Mutating a minibinder against Cmr5

The target is Cmr5, a CRISPR type III-B/RAMP module-associated protein from Verrucomicrobiota, or possibly one domain of it. Every structure and outcome described here is predicted by computation, and none is measured.

Target sequence: MRINTPTANNPDKSSSSAMKNLEQIRAQSALDAVKEQPDMKRSGVNKLPAMIIANGLLATAAFCNAEGGGESRDDMKKALTATAKHLADRGHLAPKTASVEAMIADLSKRDSHHLQRATAEALAFIAYLKRFAKKD

Starting design: SIVKRILKFFSDQNKKIEDLAKAGEYDELRKIERDAAREARKAEGRHILLAQLVGFLAAMVRQILREAAEGNN

Folding the sequences together gives this model.
Amino acid sequence: MRINTPTANNPDKSSSSAMKNLEQIRAQSALDAVKEQPDMKRSGVNKLPAMIIANGLLATAAFCNAEGGGESRDDMKKALTATAKHLADRGHLAPKTASVEAMIADLSKRDSHHLQRATAEALAFIAYLKRFAKKD
Amino acid sequence: SIVKRILKFFSDQNKKIEDLAKAGEYDELRKIERDAAREARKAEGRHILLAQLVGFLAAMVRQILREAAEGNN
Repeated sequence: MRINTPTANNPDKSSSSAMKNLEQIRAQSALDAVKEQPDMKRSGVNKLPAMIIANGLLATAAFCNAEGGGESRDDMKKALTATAKHLADRGHLAPKTASVEAMIADLSKRDSHHLQRATAEALAFIAYLKRFAKKD
Repeated sequence: SIVKRILKFFSDQNKKIEDLAKAGEYDELRKIERDAAREARKAEGRHILLAQLVGFLAAMVRQILREAAEGNN
């Protein structure tokens, strides 16, 4: 009854051992977003979590997408554009969604459970974006 | 599209609220809050985008009025 299974080499290093966990995926995605938009300001990113928690992702996105909002809203919109791309990559939005307006249109068609999951992922991603965005 | 019309409505209401707040038109702001709160309740469970956006408008006006009352002390 001992564990005398043949211990011939198990070459399963090619299996799932190289997969990234979700935190690694979020962090890498945030680093890529900052590289793609090197002028993304931390001050804009910092405003988003509290707004999303208080008002929801759709209202926050719509506020930042509004025309005539000035440079402060434009800075937040850059971060939300990166968020939309990340959510699309993670399957929360239609593939290759890359704008704030497209994110709003997509999520508004989904049920509330889907919106809740997308919102949680957005907040987790933005937490990394906050850390990597440049100080202004 | 319907989403674009809703977003334009929302943008226009944000601008209007900001202008009324600067002008100190608090009676108009109270009317907007009441109307937005009613519309948010009507949209609840039926239109997720509209419910969030008009709920935001009501909340924004409530905050403006709260700050105005505290700042007058």

The 73-residue binder meets a largely helical surface with its first and third helices. In helix 1, Val3, Lys4 and Leu7 lie along target Glu101, Ile104 and Ala105, Phe10 rests on target Ala62 and Phe63, and Glu18 forms a salt bridge with target Arg73. In helix 3, Ile48, Leu49, Gln52, Leu53 and Phe56 cover a patch around target Leu58 and Ala59.

Each round compares one binder mutation with the reference, the best design so far, which is initially the starting design.

1. The mutation p.Leu49Lys replaces a helix 3 leucine that nestles against target Leu58, Ile104 and Ser108. The variant ranks far lower. No reliable binding pose emerges, probably because a charged side chain is costly to bury in this mostly nonpolar patch.

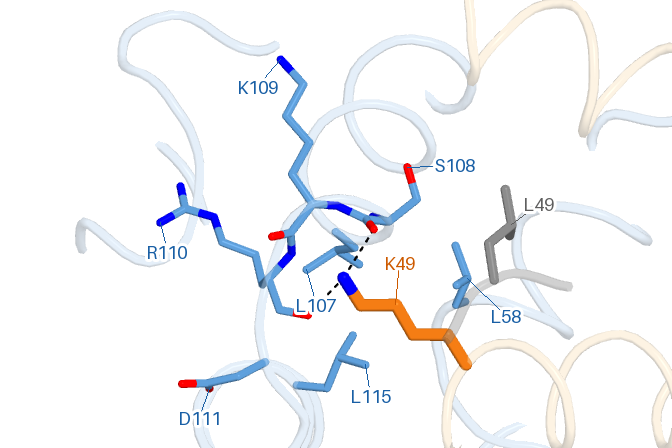
The p.Leu49Lys site, with the old side chain in gray, the new one in orange and target residues, including Leu58, Ser108 and Leu115, in blue. The close-ups each come from a single predicted structure, whose polar contacts are dashed; a bond that most other predictions lack is treated as absent in the text.

2. In helix 1, p.Lys4Gly removes a side chain that leans on target Glu101. The ranking is essentially unchanged, and the reference stays. Gly4 has no consistent target contact, and binder Leu7 also loses touch with target Glu101, suggesting that these contacts contribute little.

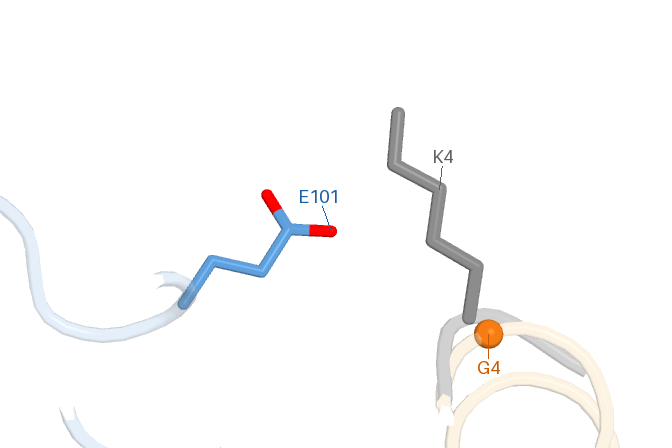
The p.Lys4Gly site beside target Glu101.

3. Binder Leu53 sits against target Ala62 and Ala59, and p.Leu53Asn gives it a polar side chain of similar size. This design falls far below the reference. It cannot be placed on the target with confidence, plausibly because alanine methyl groups offer an amide no hydrogen bonds to replace those it makes with water.

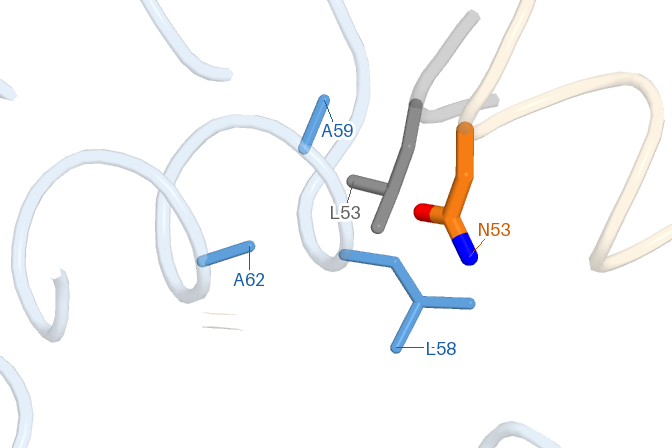
The p.Leu53Asn variant laid onto the earlier design's pose, with target Leu58, Ala59 and Ala62.

4. With p.Phe10Trp, the ring that rests on target Ala62 and Phe63 grows larger. The variant ranks lower. Trp10 keeps both partners, but binder Leu7 loses target Glu101 and binder Leu53 loses target Ala62. The extra bulk may shift how the helices sit.

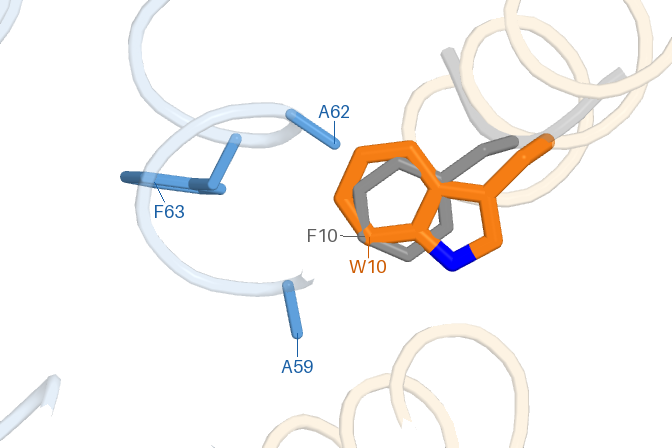
The p.Phe10Trp site with target Ala59, Ala62 and Phe63.

5. The mutation p.Ile6His changes a helix 1 residue with no consistent target contact. It ranks higher and becomes the reference. His6 gains no contact, and binder Leu53 eases away from target Ala62, so the contacts do not explain the improvement.

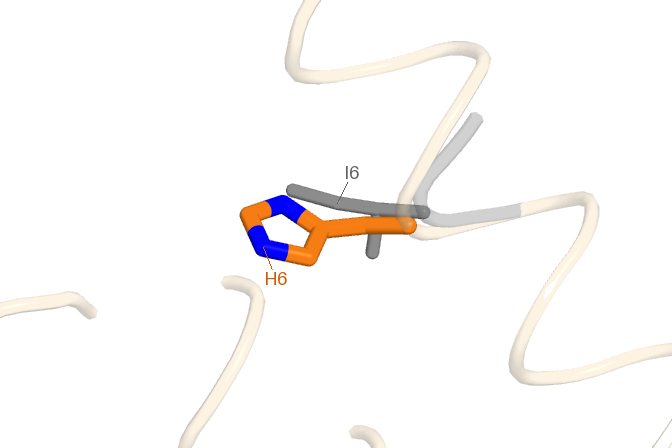
The p.Ile6His site, with no target residue near enough to draw.

6. The binder's own Ala59, in helix 3, just grazes target Asn55, and p.Ala59Leu enlarges it. The variant ranks about level and is not kept. The leucine only brushes target Ala54 and Asn55, probably too lightly to matter.

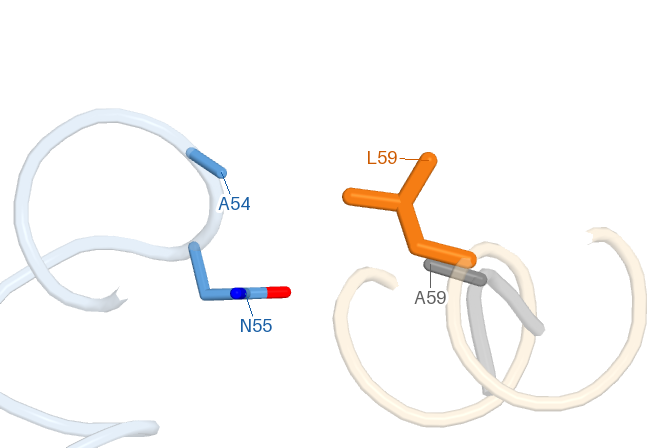
The binder's p.Ala59Leu site with target Ala54 and Asn55.

7. In p.Phe56Ser, a small polar residue replaces the ring lying across target Asn55, Ala59 and Phe63. The ranking drops sharply. The prediction settles on no dependable pose, which suggests that the ring's broad nonpolar surface anchors helix 3.

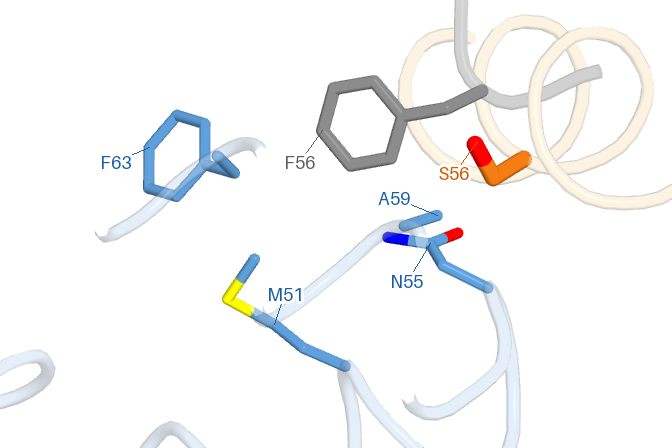
The p.Phe56Ser site with target Met51, Asn55, Ala59 and Phe63.

8. Binder Val54, in helix 3, makes no lasting contact with the target, and p.Val54Phe makes it aromatic. This design ranks higher, so the reference now carries His6 and Phe54. The new ring does not engage the target either. An effect on the binder's own packing is possible, but the contacts give no explanation.

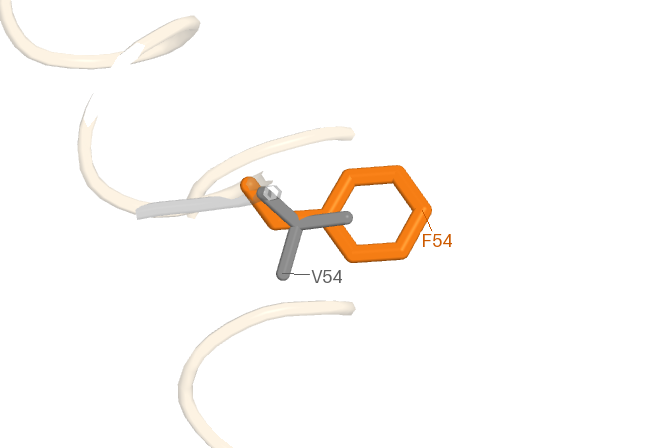
The p.Val54Phe site, with no target residue near enough to draw.

9. The mutation p.Leu53Phe enlarges a leucine that now only skims target Ala59 and Ala62. The variant ranks far lower and has no trustworthy pose. Taken with the asparagine result, this suggests a space that needs a nonpolar side chain but cannot fit a ring.

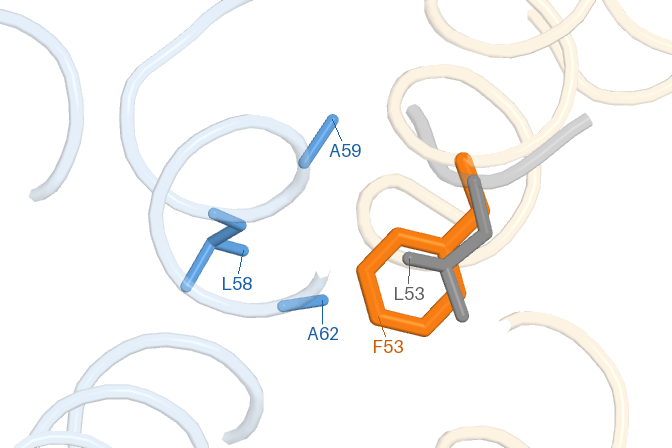
The p.Leu53Phe variant laid onto the earlier design's pose, with target Leu58, Ala59 and Ala62.

10. Further along helix 3, p.Val61Ala trims a residue with no stable target contact. The ranking hardly moves, and the reference keeps valine. Ala61 also stays clear of the target, so the lost methyl groups seem to matter little.

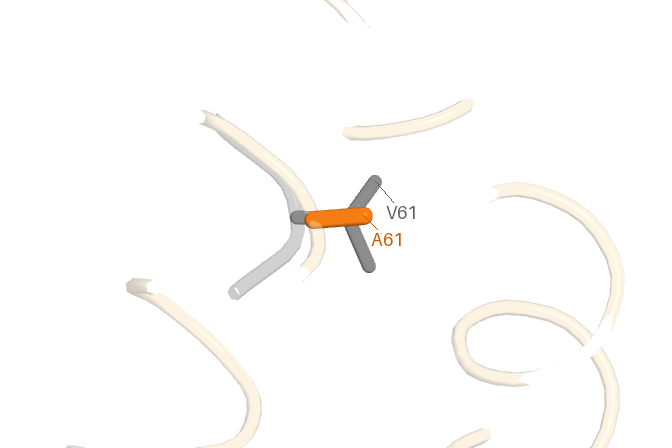
The p.Val61Ala site, with no target residue near enough to draw.

11. Binder Phe56 now touches target Met51 as well as Asn55, Ala59 and Phe63, and p.Phe56Ile swaps its ring for a branched aliphatic group. The design ranks much lower. As with serine, no convincing pose appears. Hydrophobicity alone seems insufficient without the ring's reach and flat face.

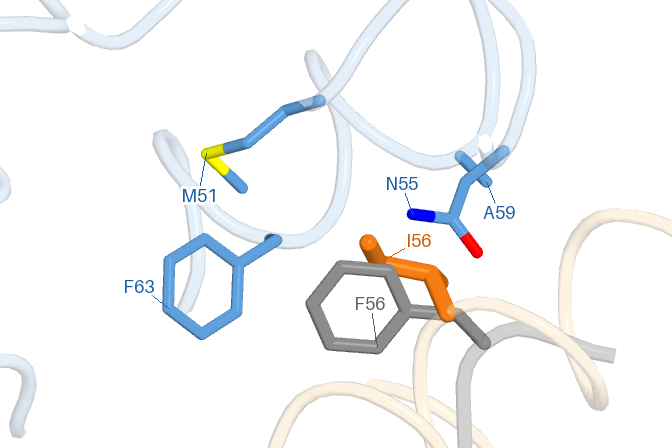
The p.Phe56Ile site with target Met51, Asn55, Ala59 and Phe63.

12. The mutation p.Gln52Asn shortens by one methylene a side chain that fits against target Gly56, Leu58 and Ala59 and hydrogen bonds to the backbone of the latter two. It ranks far below the reference. Asn52 touches only target Leu58 and loses the hydrogen bonds, while binder Ile48 picks up a contact with the same leucine. The shorter amide probably cannot reach backbone groups, which have little freedom to move toward it.

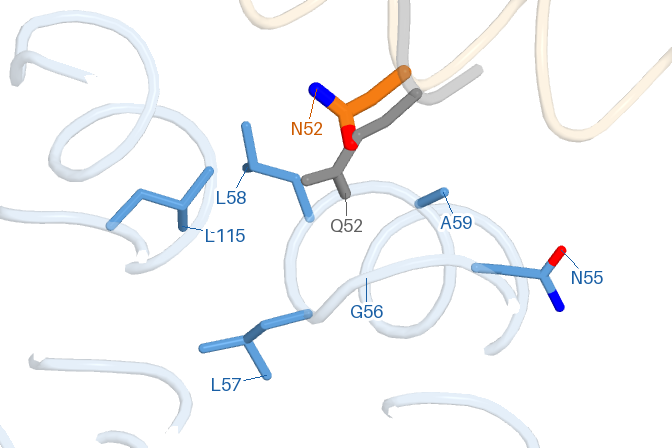
The p.Gln52Asn site with target residues including Gly56, Leu58 and Ala59.

13. With p.Lys4Leu, a nonpolar residue replaces the lysine lying against target Glu101. The variant ranks far lower, and its placement is uncertain. Since glycine is tolerated in round 2, losing the charge is unlikely to be the whole cause. Leucine itself may sit poorly beside the acidic group or encourage different packing.

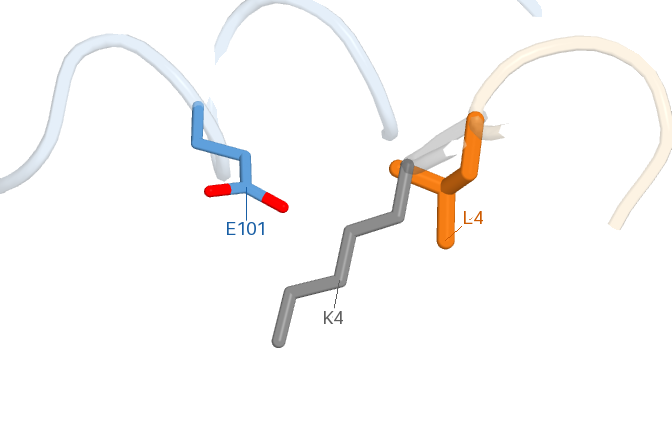
The p.Lys4Leu variant laid onto the earlier design's pose, with target Glu101.

14. Binder Leu7 now contacts target Ala62, Glu101 and Ile104, and p.Leu7Ile exchanges it for its isomer. A much lower ranking follows. Ile7 retains only target Ile104. Branching closer to the backbone probably keeps the same atoms from spanning this site.

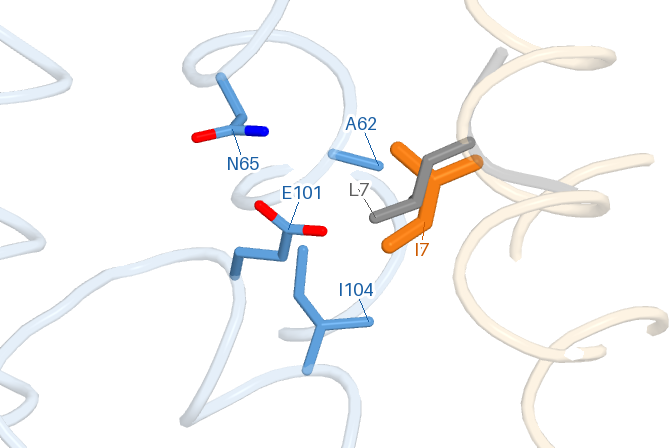
The p.Leu7Ile site with target Ala62, Asn65, Glu101 and Ile104.

15. In helix 1, p.Asn14Val replaces a polar residue that touches target Phe63. The design ranks higher, and Val14 joins His6 and Phe54 in the reference. Valine meets the same target ring, and its nonpolar surface likely suits that partner better than an amide does.

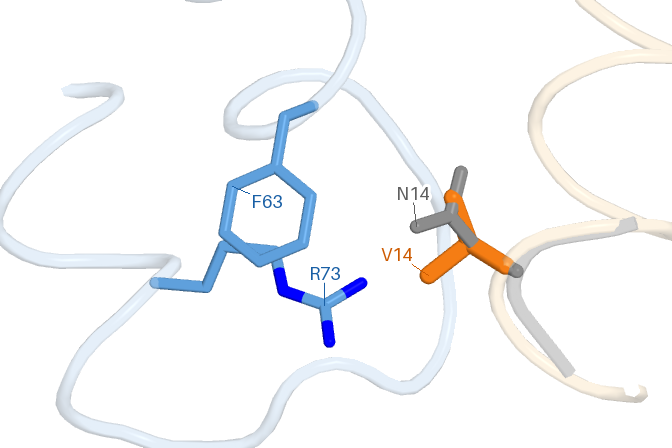
The p.Asn14Val site with target Phe63 and Arg73.

16. The mutation p.Val3Ile adds a carbon to the side chain resting on target Ala105. It ranks about the same and is not carried forward. Ile3 keeps that partner and finds no other, so the added bulk apparently goes unused.

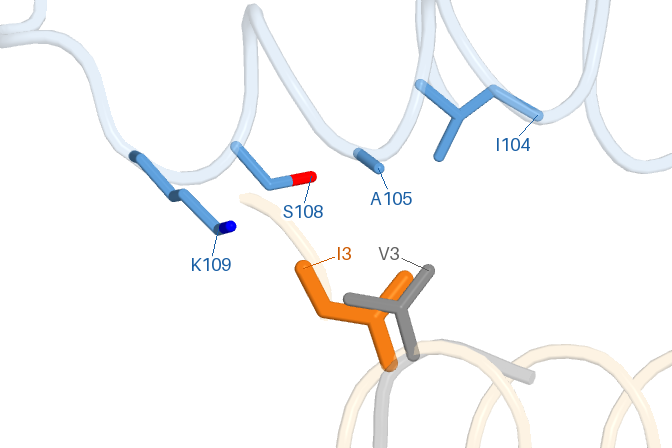
The p.Val3Ile site with target Ile104, Ala105, Ser108 and Lys109.

17. With p.Phe10Gly, the side chain against target Ala62 and Phe63 is removed. The variant ranks far lower. No reliable pose remains, probably because glycine leaves a gap in the nonpolar interface and may also loosen helix 1.

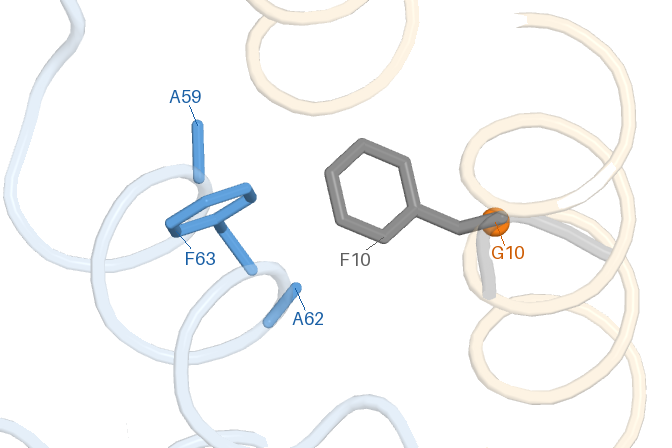
The p.Phe10Gly site with target Ala59, Ala62 and Phe63.

The best design combines p.Ile6His, p.Asn14Val and p.Val54Phe. It ranks far higher than the start, and its interface is predicted with confidence.

Final design: SIVKRHLKFFSDQVKKIEDLAKAGEYDELRKIERDAAREARKAEGRHILLAQLFGFLAAMVRQILREAAEGNN

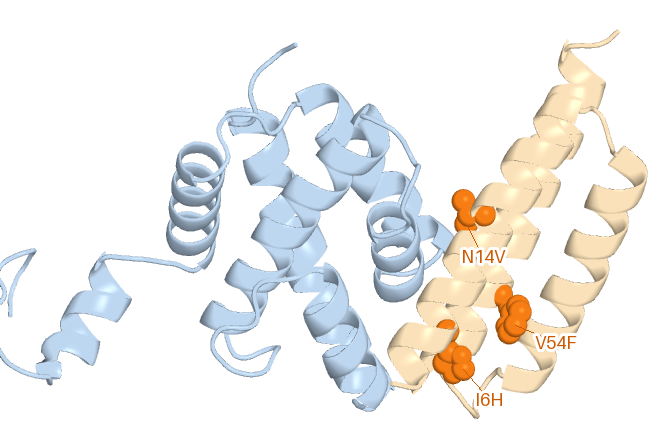
The whole final complex, with the target in pale blue, the binder in pale orange and the side chains that differ from the start as orange spheres.

Against this target, the predictions favor closely fitted nonpolar side chains around a glutamine that reaches the target backbone. In binder helix 3, that means Gln52 hydrogen bonding to target Leu58 and Ala59, the Phe56 ring over target Met51, Asn55, Ala59 and Phe63, and Leu49 against target Leu58 and Ser108. Leucine is also preferred at binder position 53, despite its light contact.

In helix 1, they favor Leu7 against target Ile104, Phe10 on target Ala62 and Phe63, and a small nonpolar residue such as Val14 beside target Phe63. Binder Glu18 retains its salt bridge to target Arg73, though its contribution is untested. Binder His6 and Phe54 help without consistently touching the target.

The predictions disfavor the polar replacements tried at binder positions 49, 53 and 56, leucine at 4, and removing or enlarging the ring at 10. Even conservative swaps call for caution, since shortening Gln52 or moving the branch of Leu7 sharply lowers the ranking.